Tuning a nanobody against a PQQ synthesis D family protein

The starting design is a 115-residue nanobody directed at a coenzyme PQQ synthesis D family protein from Comamonadaceae. None of the binders here was made or assayed, so all structures and binding effects are predictions.

Target: MQVRCRCQRPLELALHVFEDGVAVFDERDGSLHALNPIAGEALGHLICNTALSDLELLRLILVEEPIESELEQVRVLLNELVSLGFAEYTTT

Starting nanobody: QVQLVESGGGLVQAGGSLRLSCAASGFTFSFKTTAWYRQAPGKEREWVAAISSILGTTKYADSVKGRFTISRDNAKNTVYLQMNSLKPEDTAVYYCYVKFFGEYWGQGTQVTVSA

Backbone model:
Amino acid sequence: MQVRCRCQRPLELALHVFEDGVAVFDERDGSLHALNPIAGEALGHLICNTALSDLELLRLILVEEPIESELEQVRVLLNELVSLGFAEYTTT
Amino acid sequence: QVQLVESGGGLVQAGGSLRLSCAASGFTFSFKTTAWYRQAPGKEREWVAAISSILGTTKYADSVKGRFTISRDNAKNTVYLQMNSLKPEDTAVYYCYVKFFGEYWGQGTQVTVSA
Repeated sequence: MQVRCRCQRPLELALHVFEDGVAVFDERDGSLHALNPIAGEALGHLICNTALSDLELLRLILVEEPIESELEQVRVLLNELVSLGFAEYTTT
Repeated sequence: QVQLVESGGGLVQAGGSLRLSCAASGFTFSFKTTAWYRQAPGKEREWVAAISSILGTTKYADSVKGRFTISRDNAKNTVYLQMNSLKPEDTAVYYCYVKFFGEYWGQGTQVTVSA
């Protein structure tokens, strides 16, 4: 069983990409959040897809096959997005 | 507007070295997947080296491992490709590449390695 992650409310989040970061506007409460470029890129892929594993997400971000240390780091990133309320884990 | 500009190409004898540079304007290289690709006449563009966005991990195609080194200088907003022990088979146009909400390519710089 592969653990996947998805955006909780993809139609309510608007991403604005800048040179050094990504801003997220949450239409539910009108709040604005700043993300570093990696976190913003990851969230962008979660918004555009139904659900992604850590490996699937990294294949979208990187140009070559991920290594284990990168997989470990992306799991940390996904935990941060979950804690912010932008993402959730699923078993599908 | 994002622009990537390569420099440092030229003619070099086999066994020699060159250092390619890629300067960016309109964004910074930090936290973005960057890479070098090359295309020899009559061949498809092929991946050469990359710096991952996640951990800054460097990765290389088998054909260049141990001879080429990719690096990034965030203060200069520049990515480099140090090419040592060059072979005639390395002759190609080398392209700088960034993947971040899309793909961005430089115009390329010619590297020619004479026997």

Numbering runs sequentially along each chain, without an antibody scheme. The nanobody's CDR1 lies across target E19, P37, I38 and the stretch from I61 to V63. CDR2 meets the helix bearing target E70 and Q73, while CDR3 sets two phenylalanines near target V17 and E41. Framework residue W47 rests against target E64. Each round alters the best design so far, the incumbent, and is judged against it.

Round 1 makes the substitution T33E in CDR1, where the threonine hydrogen-bonds to the backbone of target I61 and touches L62 and V63. The variant scores above the starting design and becomes the incumbent. The glutamate keeps both nonpolar contacts but bonds to the backbone of target V63 instead, and the binder's K32 now meets target P37. The longer side chain probably reaches a better backbone partner.

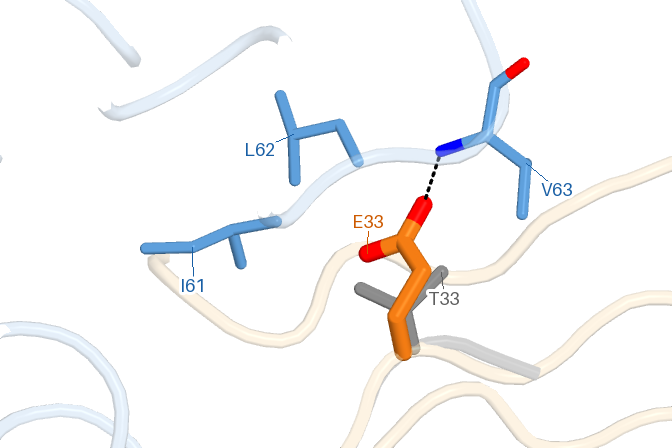
T33E beside target I61, L62 and V63, with the old side chain in gray, the new one in orange and target residues in blue. Here and below, any dashes link polar atoms that lie close in one sampled model; a bond that most other predictions lack is treated as absent in the text.

Round 2 tries I54R in CDR2. The isoleucine sits among target I38, E70, Q73 and V74. This substitution is predicted to be very harmful, and the variant cannot be placed reliably on the target. Although an acid is nearby, a long, charged side chain may be hard to accommodate in this partly nonpolar spot.

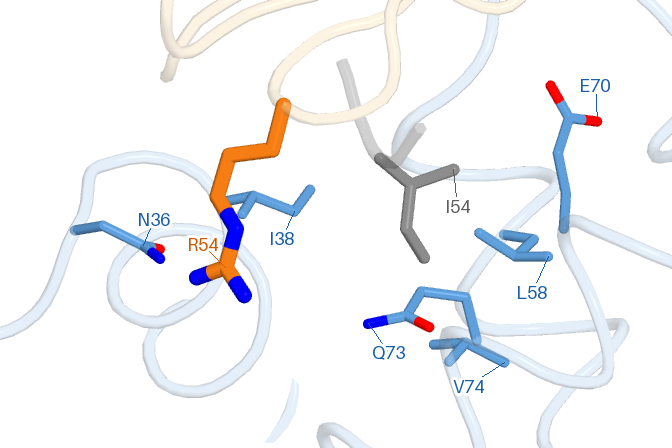
I54R overlaid on the earlier design's pose, near target I38, L58, E70, Q73 and V74.

Round 3 combines T28G/F100Y. In CDR1, T28 hydrogen-bonds to the backbone of target E19; in CDR3, F100 contacts target V17, P37 and E41. The pair outperforms the incumbent in silico and is carried forward. The backbone of G28 bonds to target D20, and K32 gains a salt bridge to the same acid. Y100 lies against target V17, E19 and P37 and bonds to the backbone of F18 and G21, presumably through its added hydroxyl. Either substitution could account for the gain.

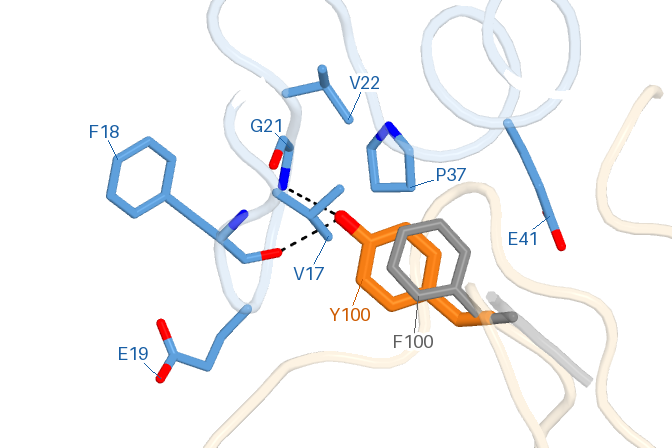
F100Y among target V17, F18, E19, G21, P37 and E41.

Round 4 tests K59Y/Y97N. K59 in CDR2 forms a salt bridge with target E70 and a hydrogen bond to the backbone of E65, while Y97 in CDR3 covers target V63. The result is a far poorer predicted binder, with no dependable pose. Removing a positive charge from an acidic surface and a ring from a nonpolar contact could both be costly.

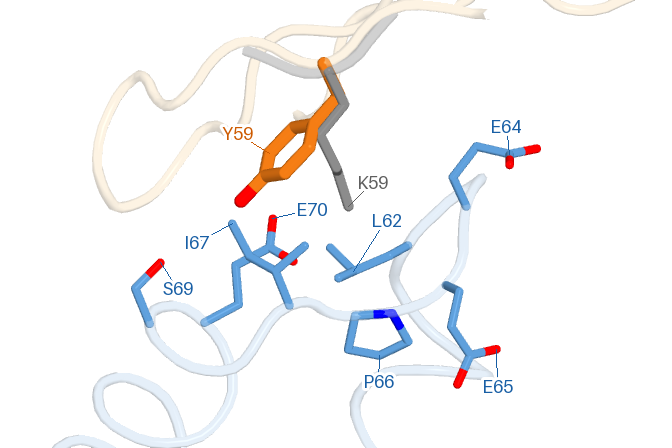
K59Y overlaid on the earlier design's pose, near target E64, E65 and E70.

In round 5 the substitutions are F31A/S52V. F31 in CDR1 spans target N36, P37 and I38 and shares a backbone hydrogen bond with I38. S52 in CDR2 hydrogen-bonds to target E70. The variant scores far below the incumbent, and its position on the target is uncertain. Alanine offers little of the ring's surface and valine lacks the serine's hydroxyl, so either may be responsible.

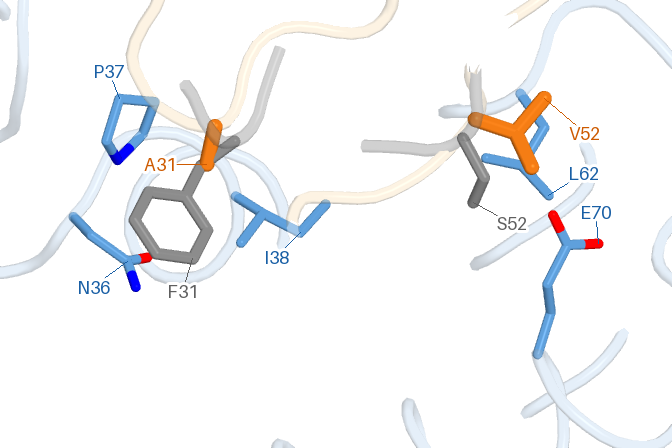
F31A and S52V overlaid on the earlier design's pose, with target N36, P37, I38 and E70.

Round 6 pairs G26F/I54V. G26 in CDR1 only grazes target E19, while I54 now contacts target L58, E70, Q73, V74 and L77. In silico, the pair underperforms by a wide margin. F26 finds no lasting partner, V54 meets target P37 and I38 instead of the helix, and both G28 and K32 lose their links to target D20. The bulky ring may disturb CDR1, but its effect cannot be separated from the valine's.

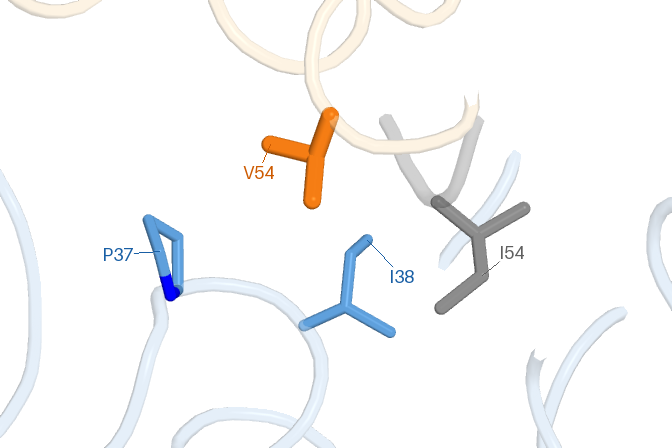
I54V near target P37 and I38, with the old binder overlaid on the new pose.

Round 7 makes S53T/I54G in CDR2. S53 brushes target I38, I61 and L62, and I54 has the same contacts as before. The pair is predicted to be harmless, leaving the incumbent in place. T53 has no consistent contact and G54 merely skims target I38, while the binder's L55 picks up target I38 and T57 picks up E70. These neighbors may compensate, although hydrogen bonds from E33 and S52 also disappear. The isoleucine's many contacts seem dispensable, at least alongside T53.

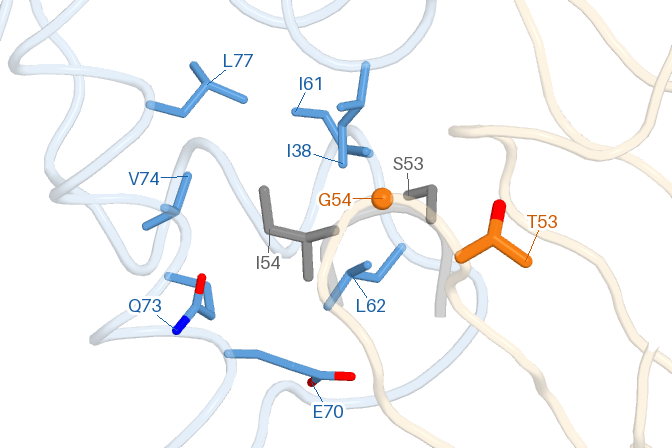
I54G and S53T with target I38, I61, L62, E70, Q73, V74 and L77.

Round 8 introduces E33D/L55K. E33 touches target L62 and V63 and bonds to the latter's backbone; L55 in CDR2 leans on target S69 and Q73. The variant scores far below the incumbent and yields no trustworthy complex. Aspartate may be too short for the backbone bond, though the new lysine could equally be at fault.

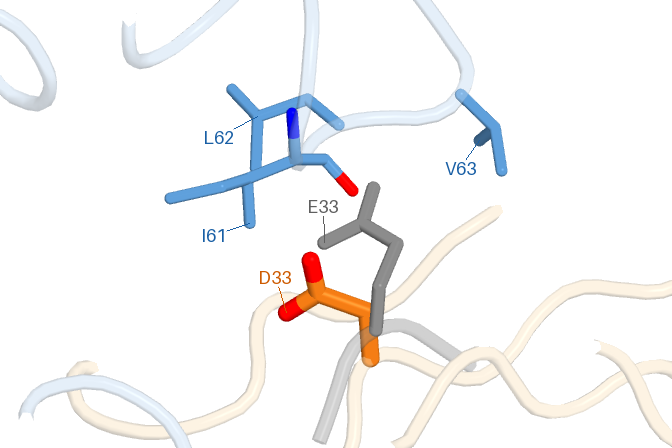
E33D overlaid on the earlier design's pose, beside target I61, L62 and V63.

Round 9 tries S30E/L55Q. S30 in CDR1 lies at the fringe of target P37, and L55 still rests against target S69 and Q73. This variant is a better predicted binder and takes over as incumbent. E30 remains marginal, whereas Q55 both touches and hydrogen-bonds to target Q73. An amide plausibly suits this polar helix face better than leucine, but neither substitution is tested alone.

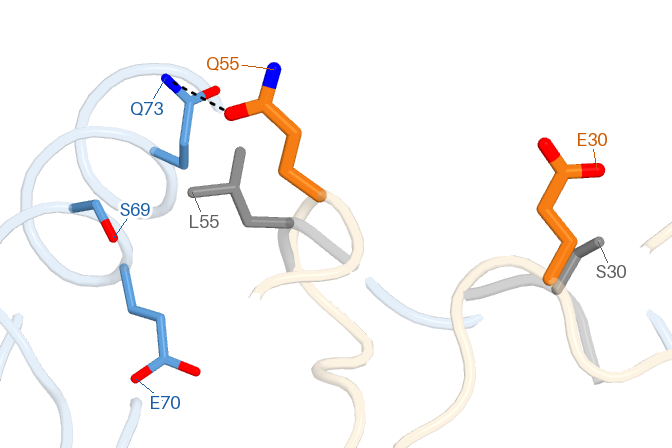
L55Q and S30E, with target S69, E70 and Q73.

Round 10 changes one residue, F31I, replacing the ring that covers target N36, P37 and I38. The variant scores below the incumbent. Isoleucine reaches the same residues, but the backbone hydrogen bond to target I38 is gone. Hydrophobicity alone appears insufficient here; the flat ring may seat the loop better than a branched side chain does.

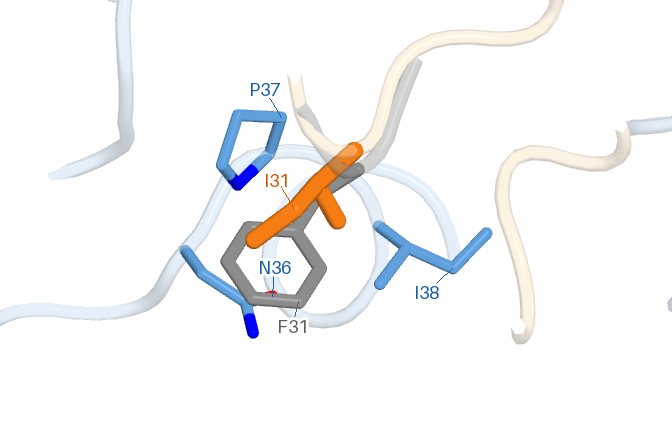
F31I against target N36, P37 and I38.

Round 11 applies F27L/F31N in CDR1. F27 lies against target E19, and F31 against target N36, P37 and I38. The pair underperforms the incumbent in silico. L27 keeps its contact and adds a backbone hydrogen bond to target E19, but N31 retains only P37, and G28 and K32 both release target D20. The decline fits a need for the ring at 31, though L27 may contribute.

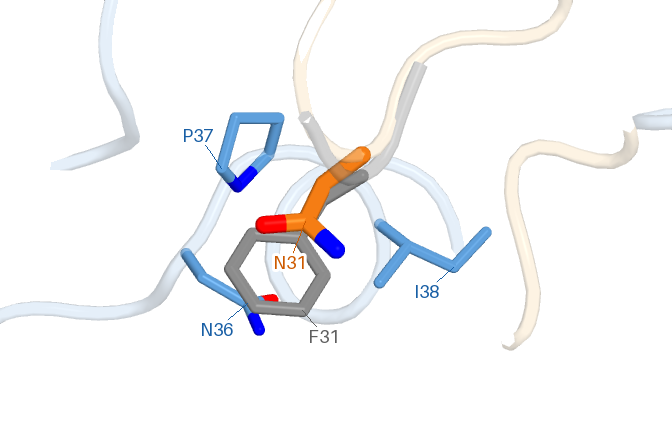
F31N beside target N36, P37 and I38.

Round 12 makes K32R/Q55G. K32 in CDR1 bonds to the backbone of target E19, pairs with D20 and touches P37; Q55 bonds to target Q73. Together the substitutions are predicted to be very harmful. R32 keeps target E19 and P37 but loses the salt bridge, and G55 bonds to target Q73 through its backbone. F31 and Y100 also lose hydrogen bonds, to target I38 and F18 respectively. The disturbance around CDR1 suggests the arginine as a cause, without isolating it.

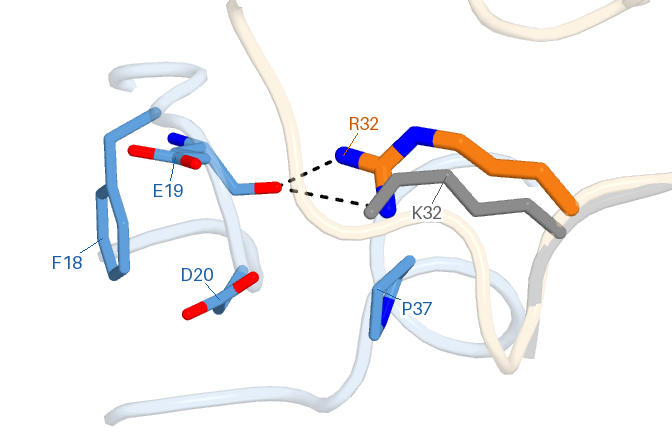
K32R with target F18, E19, D20 and P37.

Round 13 tests F31S/T57R. F31 covers target N36 to I38, and T57 in CDR2 touches target I67 and E70. The variant is a much poorer predicted binder. R57 gains a salt bridge to target E70 and a bond to the backbone of E65, yet S31 touches only target P37, and the links from G28 and K32 to target D20 vanish. The added CDR2 contacts apparently cannot offset a loosened CDR1, and the arginine's own effect remains unknown.

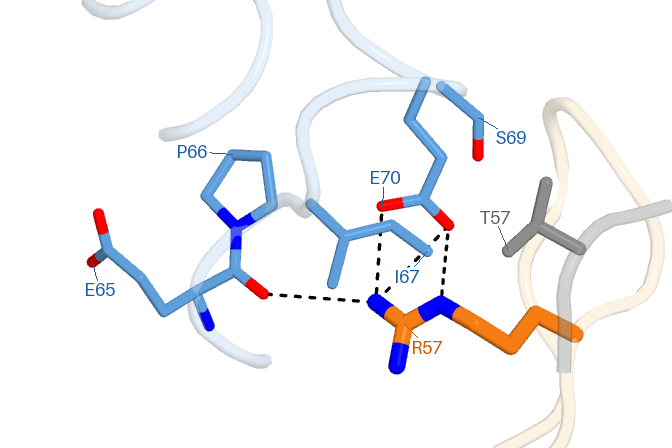
T57R near target E65, I67 and E70.

Round 14 makes G26S, at the glycine that just reaches target E19. The variant scores level with the incumbent, which is retained. Serine adds a hydrogen bond to target E19, while T57 loses contact with target I67. A bond at the rim of an interface competes with water and may be worth little.

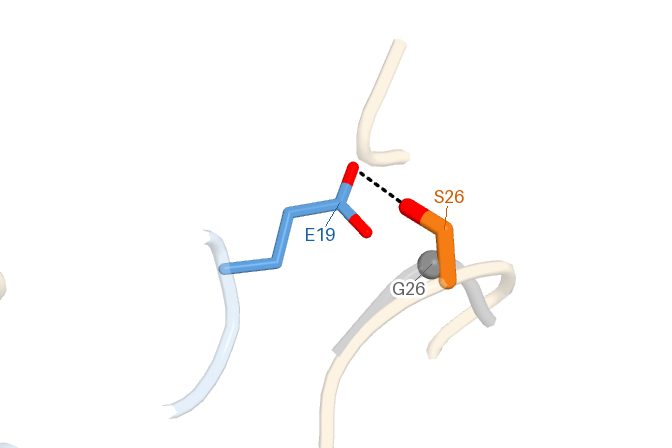
G26S next to target E19.

Round 15 puts F101P into CDR3, where the phenylalanine nestles among target V17, V22, G40 and E41. The variant underperforms severely in silico, with no credible binding pose. Proline removes the aromatic ring from a largely nonpolar patch and restricts the loop's backbone, and both effects probably matter.

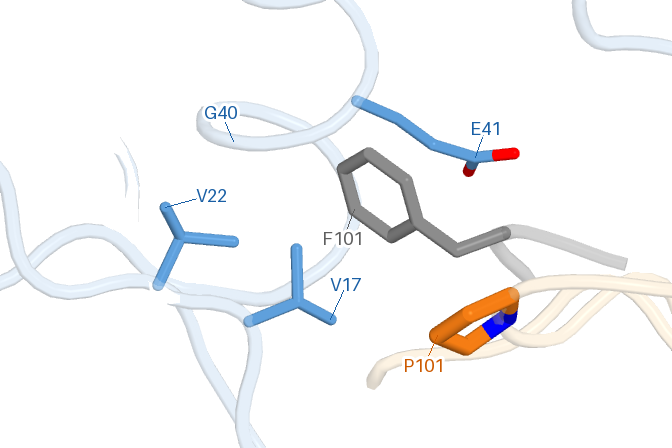
F101P overlaid on the earlier design's pose, with target V17, V22, G40 and E41.

Round 16 tests K32R alone, replacing the lysine that engages target E19, D20 and P37. It scores far below the incumbent. Arginine again keeps target E19 and P37 and misses the D20 salt bridge; F27, G28 and F31 lose contacts too. This substitution is therefore enough to produce a drop like that of round 12. The charge is unchanged, so the larger guanidinium group probably fits poorly where the lysine's amine sat.

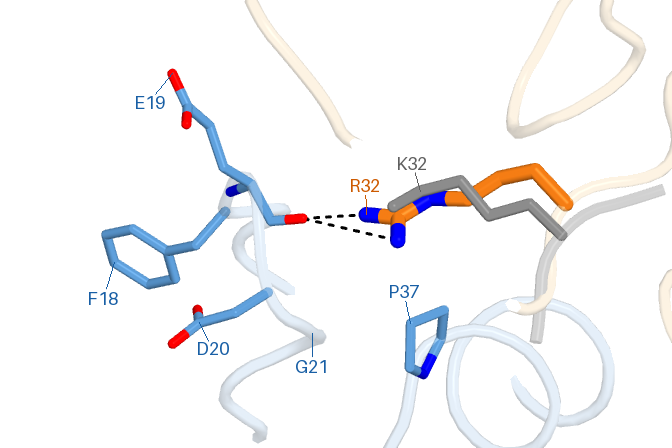
K32R among target F18, E19, D20, G21 and P37.

Round 17 combines E30W/K32E. E30 has only a glancing contact with target P37, while K32 holds target E19, D20 and P37. The pair is predicted to be highly harmful, and no reliable complex emerges. Glutamate at 32 would face target D20 with a like charge, a likely source of repulsion, although the bulky tryptophan may also interfere.

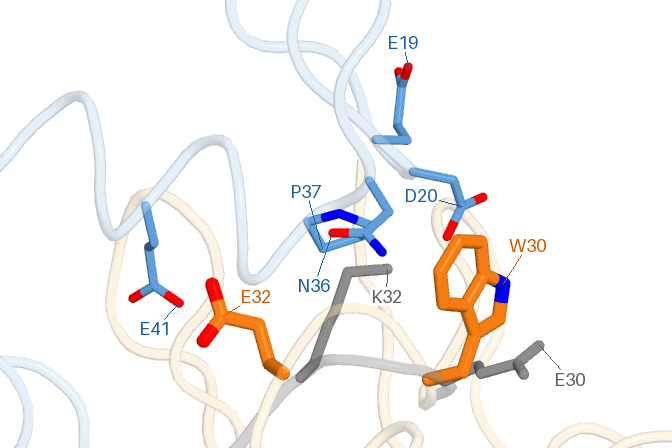
E30W and K32E overlaid on the earlier design's pose, near target E19, D20 and P37.

Round 18 makes G28I/Y97K. The backbone of G28 bonds to target D20, and Y97 lies over target V63. The variant is a far poorer predicted binder, and its pose shifts. I28 meets target P37, K97 still touches target V63, and K32 forms a salt bridge with target E41. F27 loses target E19, and F31 loses its backbone bond to target I38. A branched residue at 28 may distort CDR1, but the lysine could also drive the move.

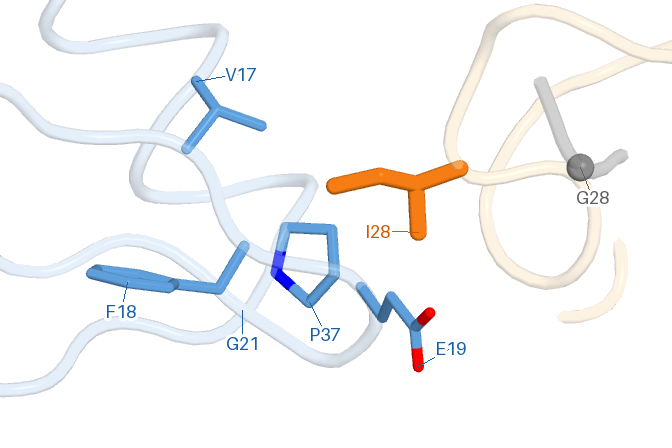
G28I near target V17, E19 and P37, with the old binder overlaid on the new pose.

The best design overall is the one from round 9, carrying T28G/S30E/T33E/L55Q/F100Y. It scores far above the starting design, and its interface is modelled with confidence.

Final nanobody: QVQLVESGGGLVQAGGSLRLSCAASGFGFEFKETAWYRQAPGKEREWVAAISSIQGTTKYADSVKGRFTISRDNAKNTVYLQMNSLKPEDTAVYYCYVKYFGEYWGQGTQVTVSA

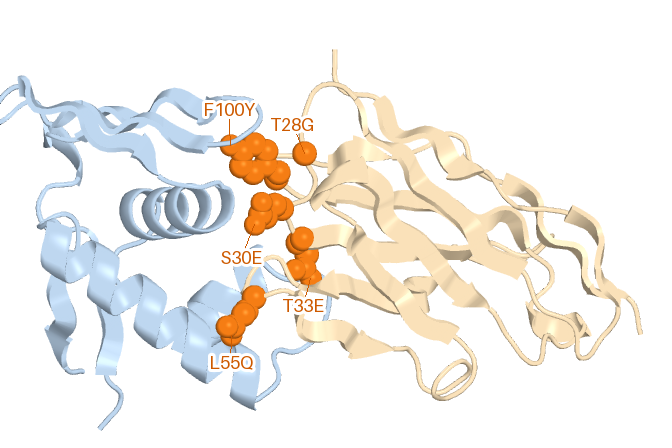
The final complex, with the target in pale blue, the binder in pale orange and side chains that differ from the start as orange spheres.

Against this target, the predictions favor a closely fitted CDR1: phenylalanine at 31 over target N36 to I38, lysine at 32 paired with target D20, and glutamate at 33 reaching the backbone of target V63. They also favor phenylalanine at 101 against target V17 and V22. Each of these preferences rests on a single substitution. Support for glycine at 28, tyrosine at 100 and glutamine at 55 comes from paired changes, as does the case for keeping S52 and K59 near target E70 and Y97 over target V63.

The predictions tolerate serine at 26, and glycine at 54 together with threonine at 53. They disfavor arginine at 32 or 54, proline at 101, and every variant tried without the ring at 31, and an acid at 32 is also suspect. New contacts at the rim or in CDR2 should not be expected to make up for losing the hold of CDR1 on target D20 and I38.